User: The target is an LprI family lysozyme inhibitor from Pleomorphomonadaceae, possibly just one domain: MTVCRRVVFSVLALTMATLSPAAGRAADPSFDCDRPKGEIETLICGDDELAALDVELAKAFAGALARSAANNVQDLRSSQDDWVKARNACRQADDKRGCAIDAYRKRLGEI

The starting antibody Fv is: VH: QVQLQQSGPGLVKPSGTLSLTCAVSGASVSSARWWSWVRQSPGRGLEWIGGIKGDGSTKYSPSLKSRVTMSVDQPKNQFSLHLTSVTAADTAVYYCARHKQLRYYWGQGTLVTVSS VL: DIQLTQSPSSLSVSVGDRVTITCRASQAIYIALAWYQQKPGKAPKLLLYAADDLESGVPSRFSGSGSGTDFTLTISSLQPEDFATYYCQHQFAPSFFGGGTKVEIK

Modelled complex:
């Protein structure tokens, strides 16, 4: 009696036919880590602490915008643009990471 | 849109090496962010295995560190997991994941069974 | 390494109850914490990221709070489909998951 049944199952990955959450539906970061512009944004995207601080600041700034009177929104946006330039100037620091962390912590205290 | 496609054998013999690959489309693996592997064995919790950045730097779970390596293949836009000396305890669903700005984006998962 | 302590390990509750699950990190992780729901035989589903950001398509009865080391997932009025196991995850490498909280019918 010769029954040669080899059942070697490579159990294929369970393919859940679900829509993955779209990356672009959350507008939480201050910039897109798929397209970092320059050295400091690249540093932020690769550093766990800086990435956390960036998301936290983006949320705090969105909250500040939502609380602002209409005549103050432009000043708040302009101050944020100035702050981004100051953060990016950390590329000139000896300790670029420390410089960026300090910039985020200080800004979180201001807004 | 970024997609993660997993590939690799679903059956591995004891003492062998588990090898999985995650192909990335819509983003570059060479970017400075974590590309990770996570697993879940039957009836158990979720376990982070390790992560690799586009520059090849790695961090591994302390419990698996002695048996795990990961690599990035930049020309193919892929990252891979190798787990050596496997036993039945390594039977699990394995997920690749992209970590972007405090959020994980997951592959579909691959059940890998360790059996003779 | 940053450990996560999730509590309780299980809850026995009724539909309509307010459910609170906690997750504590052994070191500060800012807002780098996510919450997942998992039903038997299914892949984990993201509920919240960045401590309190609700994933698209997740009902508003789910909410998160916390920063630093102490985090909370709240279900304001439990529904029948919410009986599941819940996991927290911090997103510093090496990453860790909480041990899970099984929410089951009383």
């Amino acid at each position: 009696m010769t029954v040669c049944r080899r059942v070697v199952f490579s159990v294929l990955a369970l393919t859940m036919a679900t829509l993955s959450p779209a990356a672009g539906r959350a507008a939480d970061p201050s910039f897109d880590c798929d397209r970092p512009k320059g050295e400091i944004e690249t540093l932020i995207c690769g550093d766990d602490e800086l990435a956390a601080l960036d998301v936290e600041l983006a949320k705090a700034f969105a909250g500040a915008l939502a609380r602002s009177a209409a005549n103050n929104v432009q000043d708040l946006r302009s101050s944020q643009d100035d702050w981004v330039k100051a953060r990016n100037a950390c590329r000139q620091a000896d300790d670029k990471r420390g410089c960026a962390i300090d910039a985020y912590r200080k800004r979180l205290g201001e807004i | 849109q970024v997609q993660l496609q997993q590939s690799g054998p679903g059956l591995v013999k004891p003492s062998g090496t588990l090898s999985l690959t995650c192909a990335v489309s819509g983003a570059s693996v060479s970017s400075a962010r974590w590309w990770s592997w996570v697993r879940q064995s039957p009836g158990r919790g979720l376990e982070w295995i390790g992560g690799i950045k586009g520059d090849g730097s790695t961090k591994y779970s302390p419990s698996l560190k002695s048996r795990v390596t990961m690599s990035v293949d930049q020309p193919k836009n892929q990252f891979s997991l190798h787990l050596t000396s496997v036993t039945a305890a390594d039977t699990a669903v394995y997920y690749c994941a992209r970590h972007k700005q405090l959020r994980y984006y997951w592959g579909q998962g691959t059940l890998v069974t360790v059996s003779s | 390494d940053i450990q996560l302590t999730q509590s309780p390990s299980s809850l026995s509750v009724s539909v309509g109850d307010r459910v609170t699950i906690t997750c504590r990190a052994s070191q500060a992780i800012y807002i780098a914490l996510a919450w997942y729901q998992q039903k038997p035989g299914k892949a984990p589903k993201l509920l919240l990221y960045a401590a309190d950001d609700l994933e698209s398509g997740v009902p508003s009865r789910f909410s998160g709070s916390g920063s630093g080391t102490d985090f909370t997932l709240t279900i304001s009025s439990l529904q029948p489909e919410d009986f599941a196991t819940y996991y927290c995850q911090h997103q510093f490498a090496p990453s860790f998951f909480g041990g899970g909280t099984k929410v089951e019918i009383k």

How does it sit?

Model: All structures and binding outcomes here are predictions from modeled complexes, not measurements. Numbering is sequential along each chain; H: and L: mark the binder's heavy and light chains, and target residues have no prefix.

The heavy chain meets an acidic target loop, where H:Arg33, H:Arg98 and H:Lys100 form salt bridges with Asp34. The light chain covers a helical stretch from Asp48 to Lys59, using L:Tyr30, L:Ile31 and L:Phe92 for packing and L:Asp52 and L:Asp53 to pair with Lys59.

User: What do L:A50D and L:Q91T do together?

Model: Predicted affinity rises, making this the running best. L:Asp50, in CDR-L2, keeps alanine's backbone hydrogen bond to Lys59 and adds packing against Val55. Position 91, in CDR-L3, only grazes Asp48 either way. The pose shifts, with H:Leu102 gaining Ala51 and H:Trp34 losing its hydrogen bond to Asp48. Neither change can take sole credit.

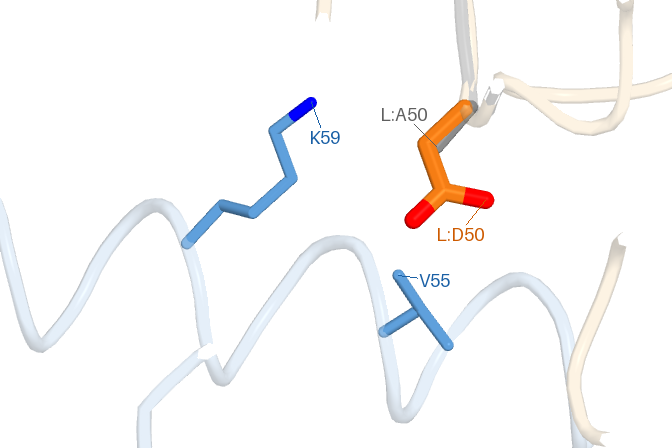
L:A50D beside Val55 and Lys59, with the old side chain gray, the new one orange and target residues blue. Throughout, dashed lines are the polar contacts of just the one model drawn; only those that persist from model to model count as bonds in the text.

User: Suppose we add L:D53S and L:F92L.

Model: The design is predicted to bind far more weakly, with no reliable pose. Serine lacks the charge that pairs with Lys59, and leucine replaces a CDR-L3 ring lying against Asp48, Glu49 and Ala52. Either could matter.

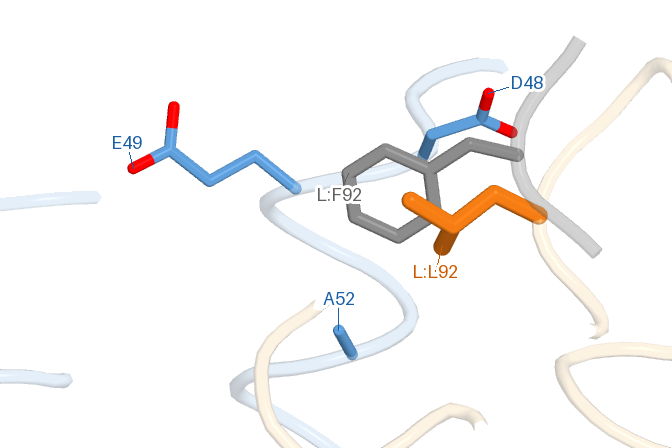
L:F92L with Asp48, Glu49 and Ala52.

User: And L:T91Y alone?

Model: Predicted affinity falls sharply, and the complex becomes uncertain. L:Thr91 hardly meets Asp48, so lost contact explains little; a bulky ring may crowd the loop.

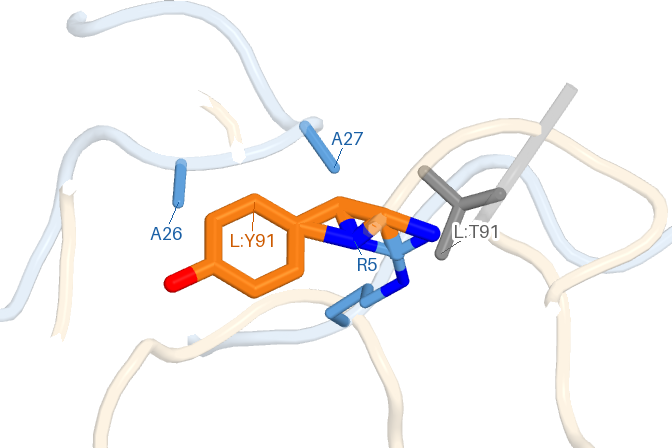
L:T91Y with Arg5, Ala26 and Ala27.

User: How about L:D52E with L:F92L?

Model: The pair is expected to reduce affinity greatly, leaving no trustworthy pose. Glutamate retains the charge that binds Lys59, though on a longer arm. Losing the L:Phe92 ring is again a suspect, but is not isolated.

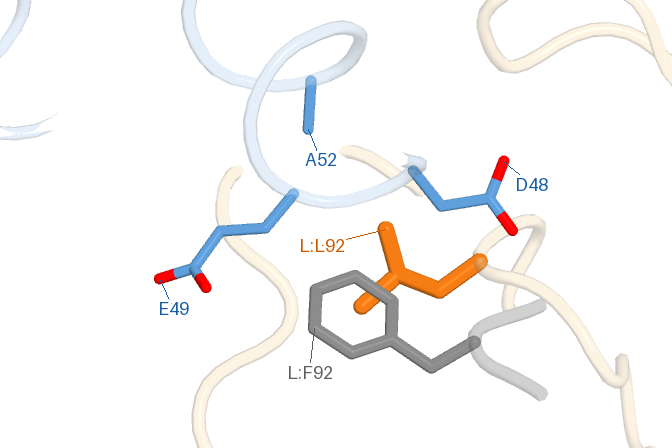
L:F92L near Asp48, Glu49 and Ala52.

User: What does H:R98K do?

Model: It is predicted to boost binding and joins the running best. Lysine keeps this CDR-H3 position's salt bridge with Asp34, while the pose shifts and H:Trp34 regains its bond to Asp48. The smaller charged group may let the heavy chain settle better.

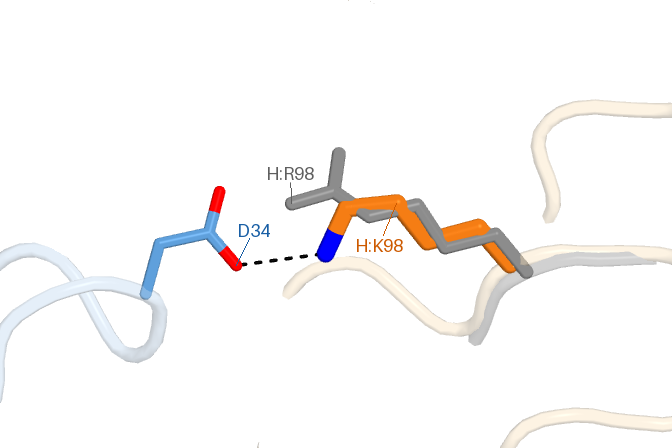
H:R98K beside Asp34.

User: What about L:F92P?

Model: This change is predicted to diminish binding severely, and no dependable pose emerges. Proline cannot cover Asp48, Glu49 and Ala52 as phenylalanine does, and it also constrains the backbone.

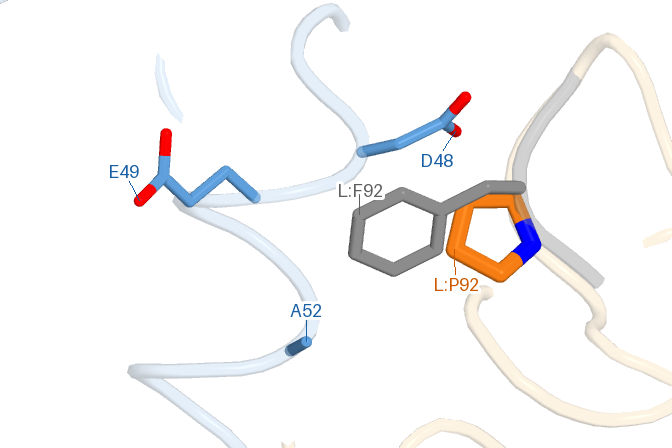
L:F92P overlaid on the earlier pose, with Asp48, Glu49 and Ala52.

User: And L:T91H with L:F92Q?

Model: Predicted affinity falls steeply, with the binder's placement unresolved. Histidine puts a ring where threonine merely brushes Asp48, and polar glutamine replaces the aromatic packing next door. Their effects cannot be separated.

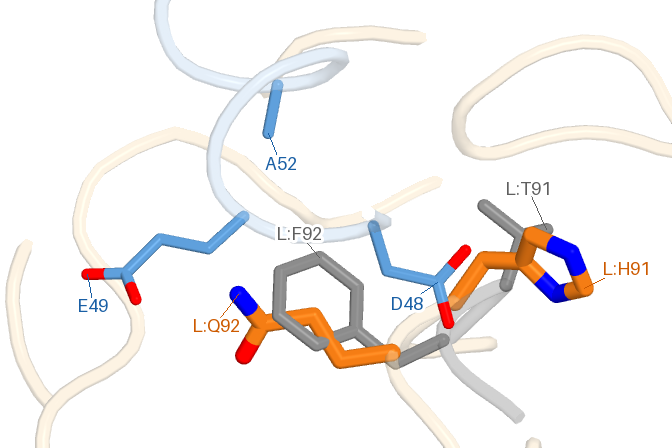
L:T91H and L:F92Q overlaid near Asp48, Glu49 and Ala52.

User: What happens with H:R33E and L:T91H?

Model: Much weaker binding is predicted, without a credible pose. In the running best, H:Arg33 of CDR-H1 packs against Cys33 and Cys45, hydrogen-bonds to the Cys45 backbone and pairs with Asp48. Glutamate would probably be repelled here, though the histidine may also contribute.

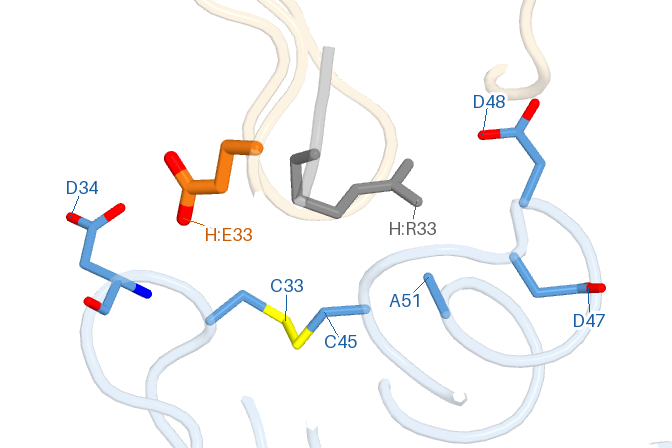
H:R33E overlaid near Cys33, Asp34, Cys45 and Asp48.

User: And H:R33L?

Model: It is expected to reduce affinity drastically, again with no settled pose. Leucine could pack against the cysteines but offers neither the side-chain hydrogen bonding nor the charge of arginine, suggesting that packing alone is insufficient.

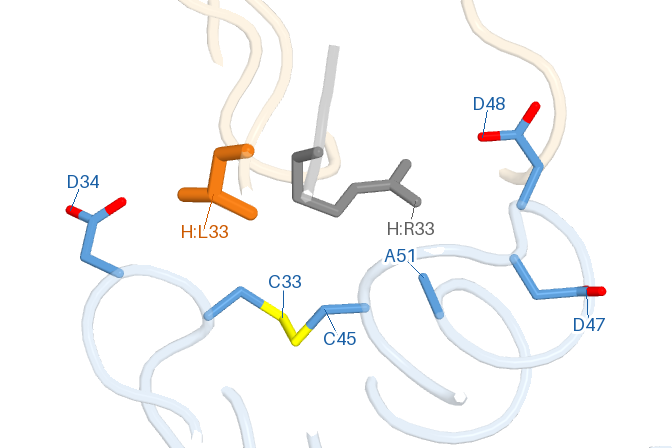
H:R33L overlaid near Cys33, Cys45 and Asp48.

User: How do H:A27V and L:Y49R fare?

Model: Predicted affinity falls a long way. H:Val27 packs against Asp34, which alanine only skims, while light-chain framework position 49 has no lasting target contact either way. In a shifted pose, H:Arg103 pairs with Asp28 and L:Asp50 packs against Val55, but H:Ala32 and H:Arg33 lose Cys45. That loss may outweigh the gains.

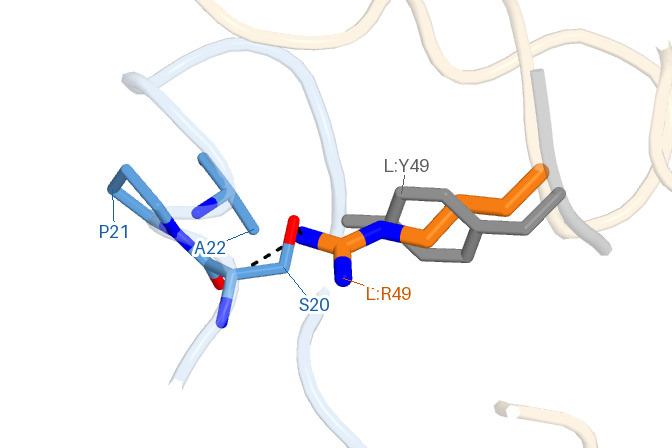
L:Y49R with Ser20, Pro21 and Ala22.

User: What about H:W34K?

Model: The design is predicted to bind much more weakly. Lysine turns tryptophan's hydrogen bond with Asp48 into a salt bridge and packs against Gly46, and H:Gln101 and L:Asp50 gain Val55. However, H:Arg33 abandons Cys45 and Asp48 for Asp34, so the new charge may displace a more useful neighbor.

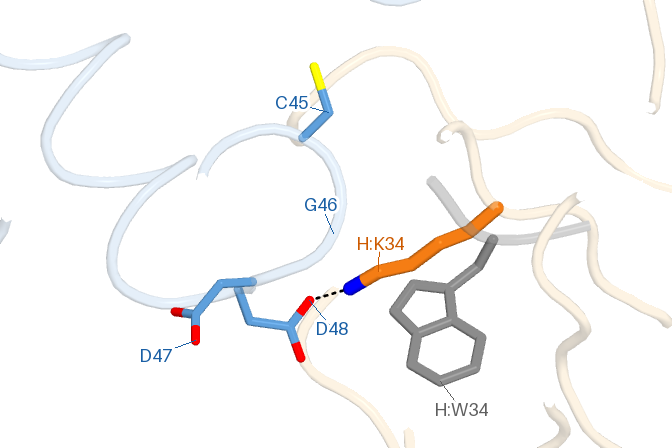
H:W34K with Cys45, Gly46, Asp47 and Asp48.

User: And L:D53N with L:T91V?

Model: Together they are predicted to diminish binding. Neutral L:Asn53 gives up the Lys59 salt bridge and rests against Ala26. Valine, shaped like threonine, still just grazes Asp48, making the lost charge the likelier cause.

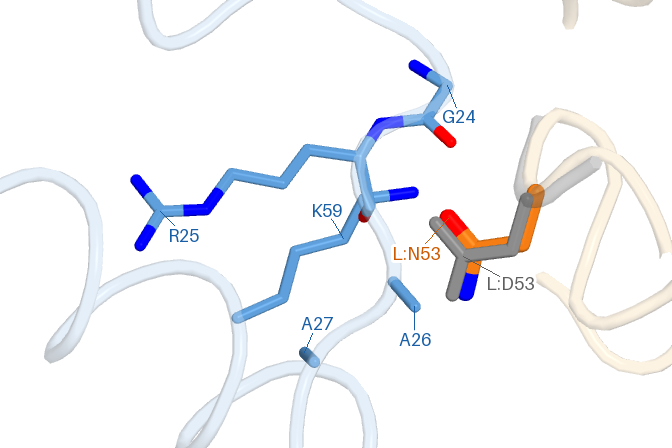
L:D53N with Arg25, Ala26 and Lys59.

User: What do H:K53Y and H:Q101V give?

Model: Predicted affinity falls heavily, and no convincing pose forms. H:Lys53, in CDR-H2, hydrogen-bonds to the Gly46 backbone; H:Gln101, in CDR-H3, does so with Phe31 and Cys33 while packing against Pro29 and Cys33. Both long, flexible polar side chains go at once, so the cause is unclear.

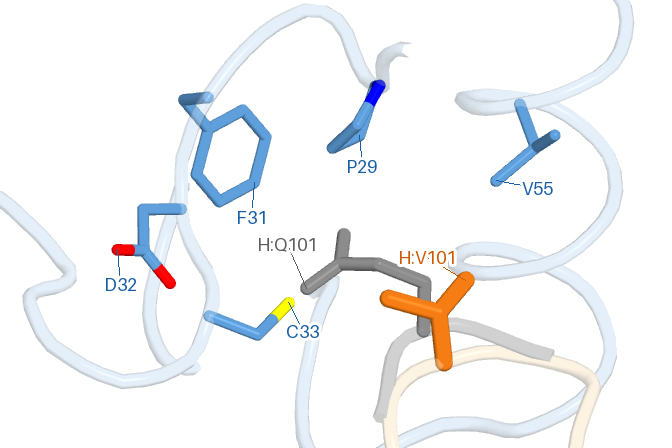
H:Q101V overlaid near Pro29, Phe31 and Cys33.

User: How about L:D50S and L:F92V?

Model: They are expected to reduce affinity sharply, leaving the pose in doubt. Serine could in principle keep position 50's backbone bond to Lys59, so suspicion falls more on valine's reduced coverage of Asp48, Glu49 and Ala52.

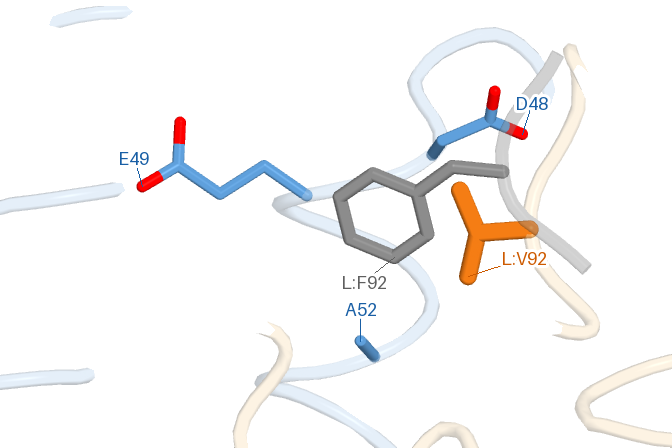
L:F92V overlaid near Asp48, Glu49 and Ala52.

User: And H:A27G?

Model: Predicted affinity stays about level, so the running best stands. Glycine loses only a glancing CDR-H1 contact with Asp34, which apparently contributes little.

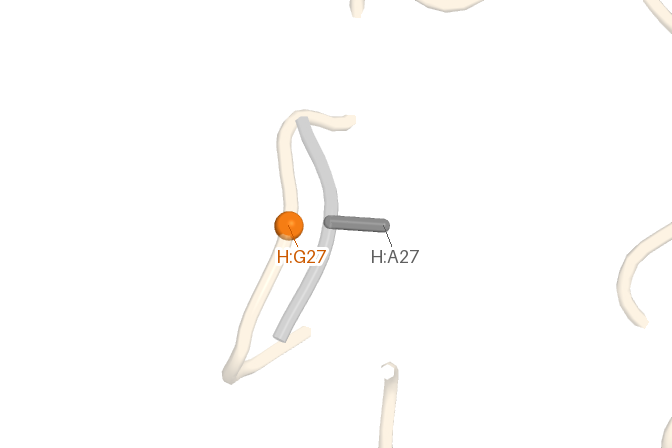
H:A27G, with no target residue close enough to draw.

User: What about H:S31T with L:D52K?

Model: The design is predicted to bind about as tightly, and neither change is kept. H:Thr31 brushes Asp34 as well as Cys33. L:Lys52 loses the Lys59 salt bridge, but L:Asp50 trades its backbone bond for packing and a salt bridge with that lysine, which may compensate.

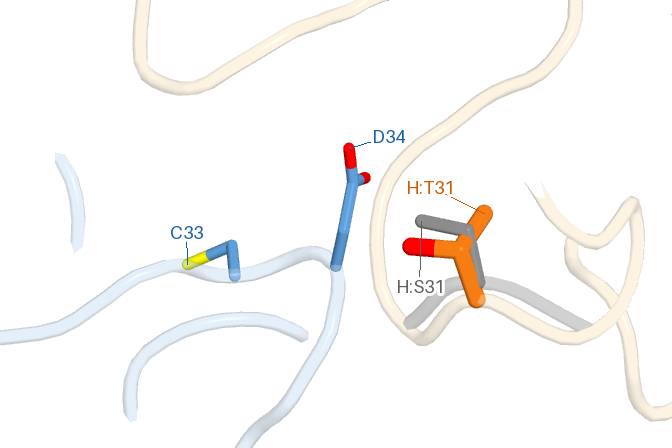
H:S31T beside Cys33 and Asp34.

User: And H:Q101G with L:D53T?

Model: Predicted affinity falls. The pose shifts, glycine loses glutamine's contacts with Pro29, Phe31 and Cys33, and L:Thr53 offers Lys59 a hydrogen bond instead of a salt bridge. Both could contribute.

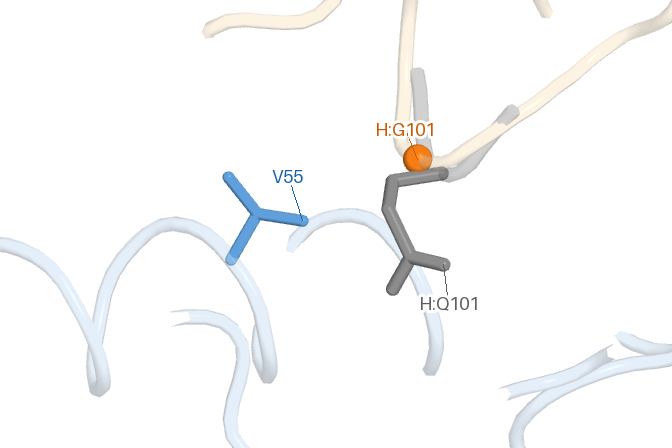
H:Q101G with Val55.

User: Which design is best overall, and what does this target want?

Model: The design carrying L:A50D, L:Q91T and H:R98K has a confidently modeled interface and is predicted to bind far more tightly than the start: VH: QVQLQQSGPGLVKPSGTLSLTCAVSGASVSSARWWSWVRQSPGRGLEWIGGIKGDGSTKYSPSLKSRVTMSVDQPKNQFSLHLTSVTAADTAVYYCAKHKQLRYYWGQGTLVTVSS VL: DIQLTQSPSSLSVSVGDRVTITCRASQAIYIALAWYQQKPGKAPKLLLYDADDLESGVPSRFSGSGSGTDFTLTISSLQPEDFATYYCQHTFAPSFFGGGTKVEIK

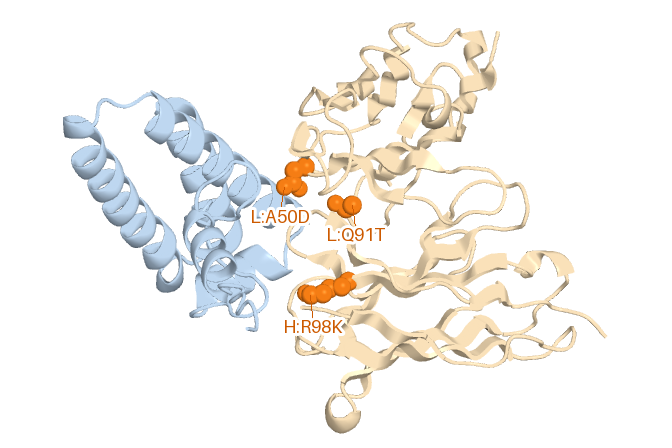
The final complex, with the target pale blue, the binder pale orange and changed side chains as orange spheres.

The predictions favor positive charge facing the acidic residues: H:Lys98 and H:Lys100 at Asp34, and H:Arg33 spanning Cys45 and Asp48, with neutral H:Trp34 beside it. H:Lys53 and H:Gln101 supply hydrogen bonds to the target's backbone, though neither is changed alone.

Along the helix, they favor aromatic L:Phe92 over Asp48, Glu49 and Ala52, and acidic residues around Lys59, where L:Asp53 seems harder to replace than L:Asp52. L:Tyr30, L:Ile31 and H:Leu102 also pack here but are untested.

They argue against rings at L:91, replacing L:Phe92 or H:Arg33, and putting lysine at H:34, where a new salt bridge comes at the expense of neighboring contacts.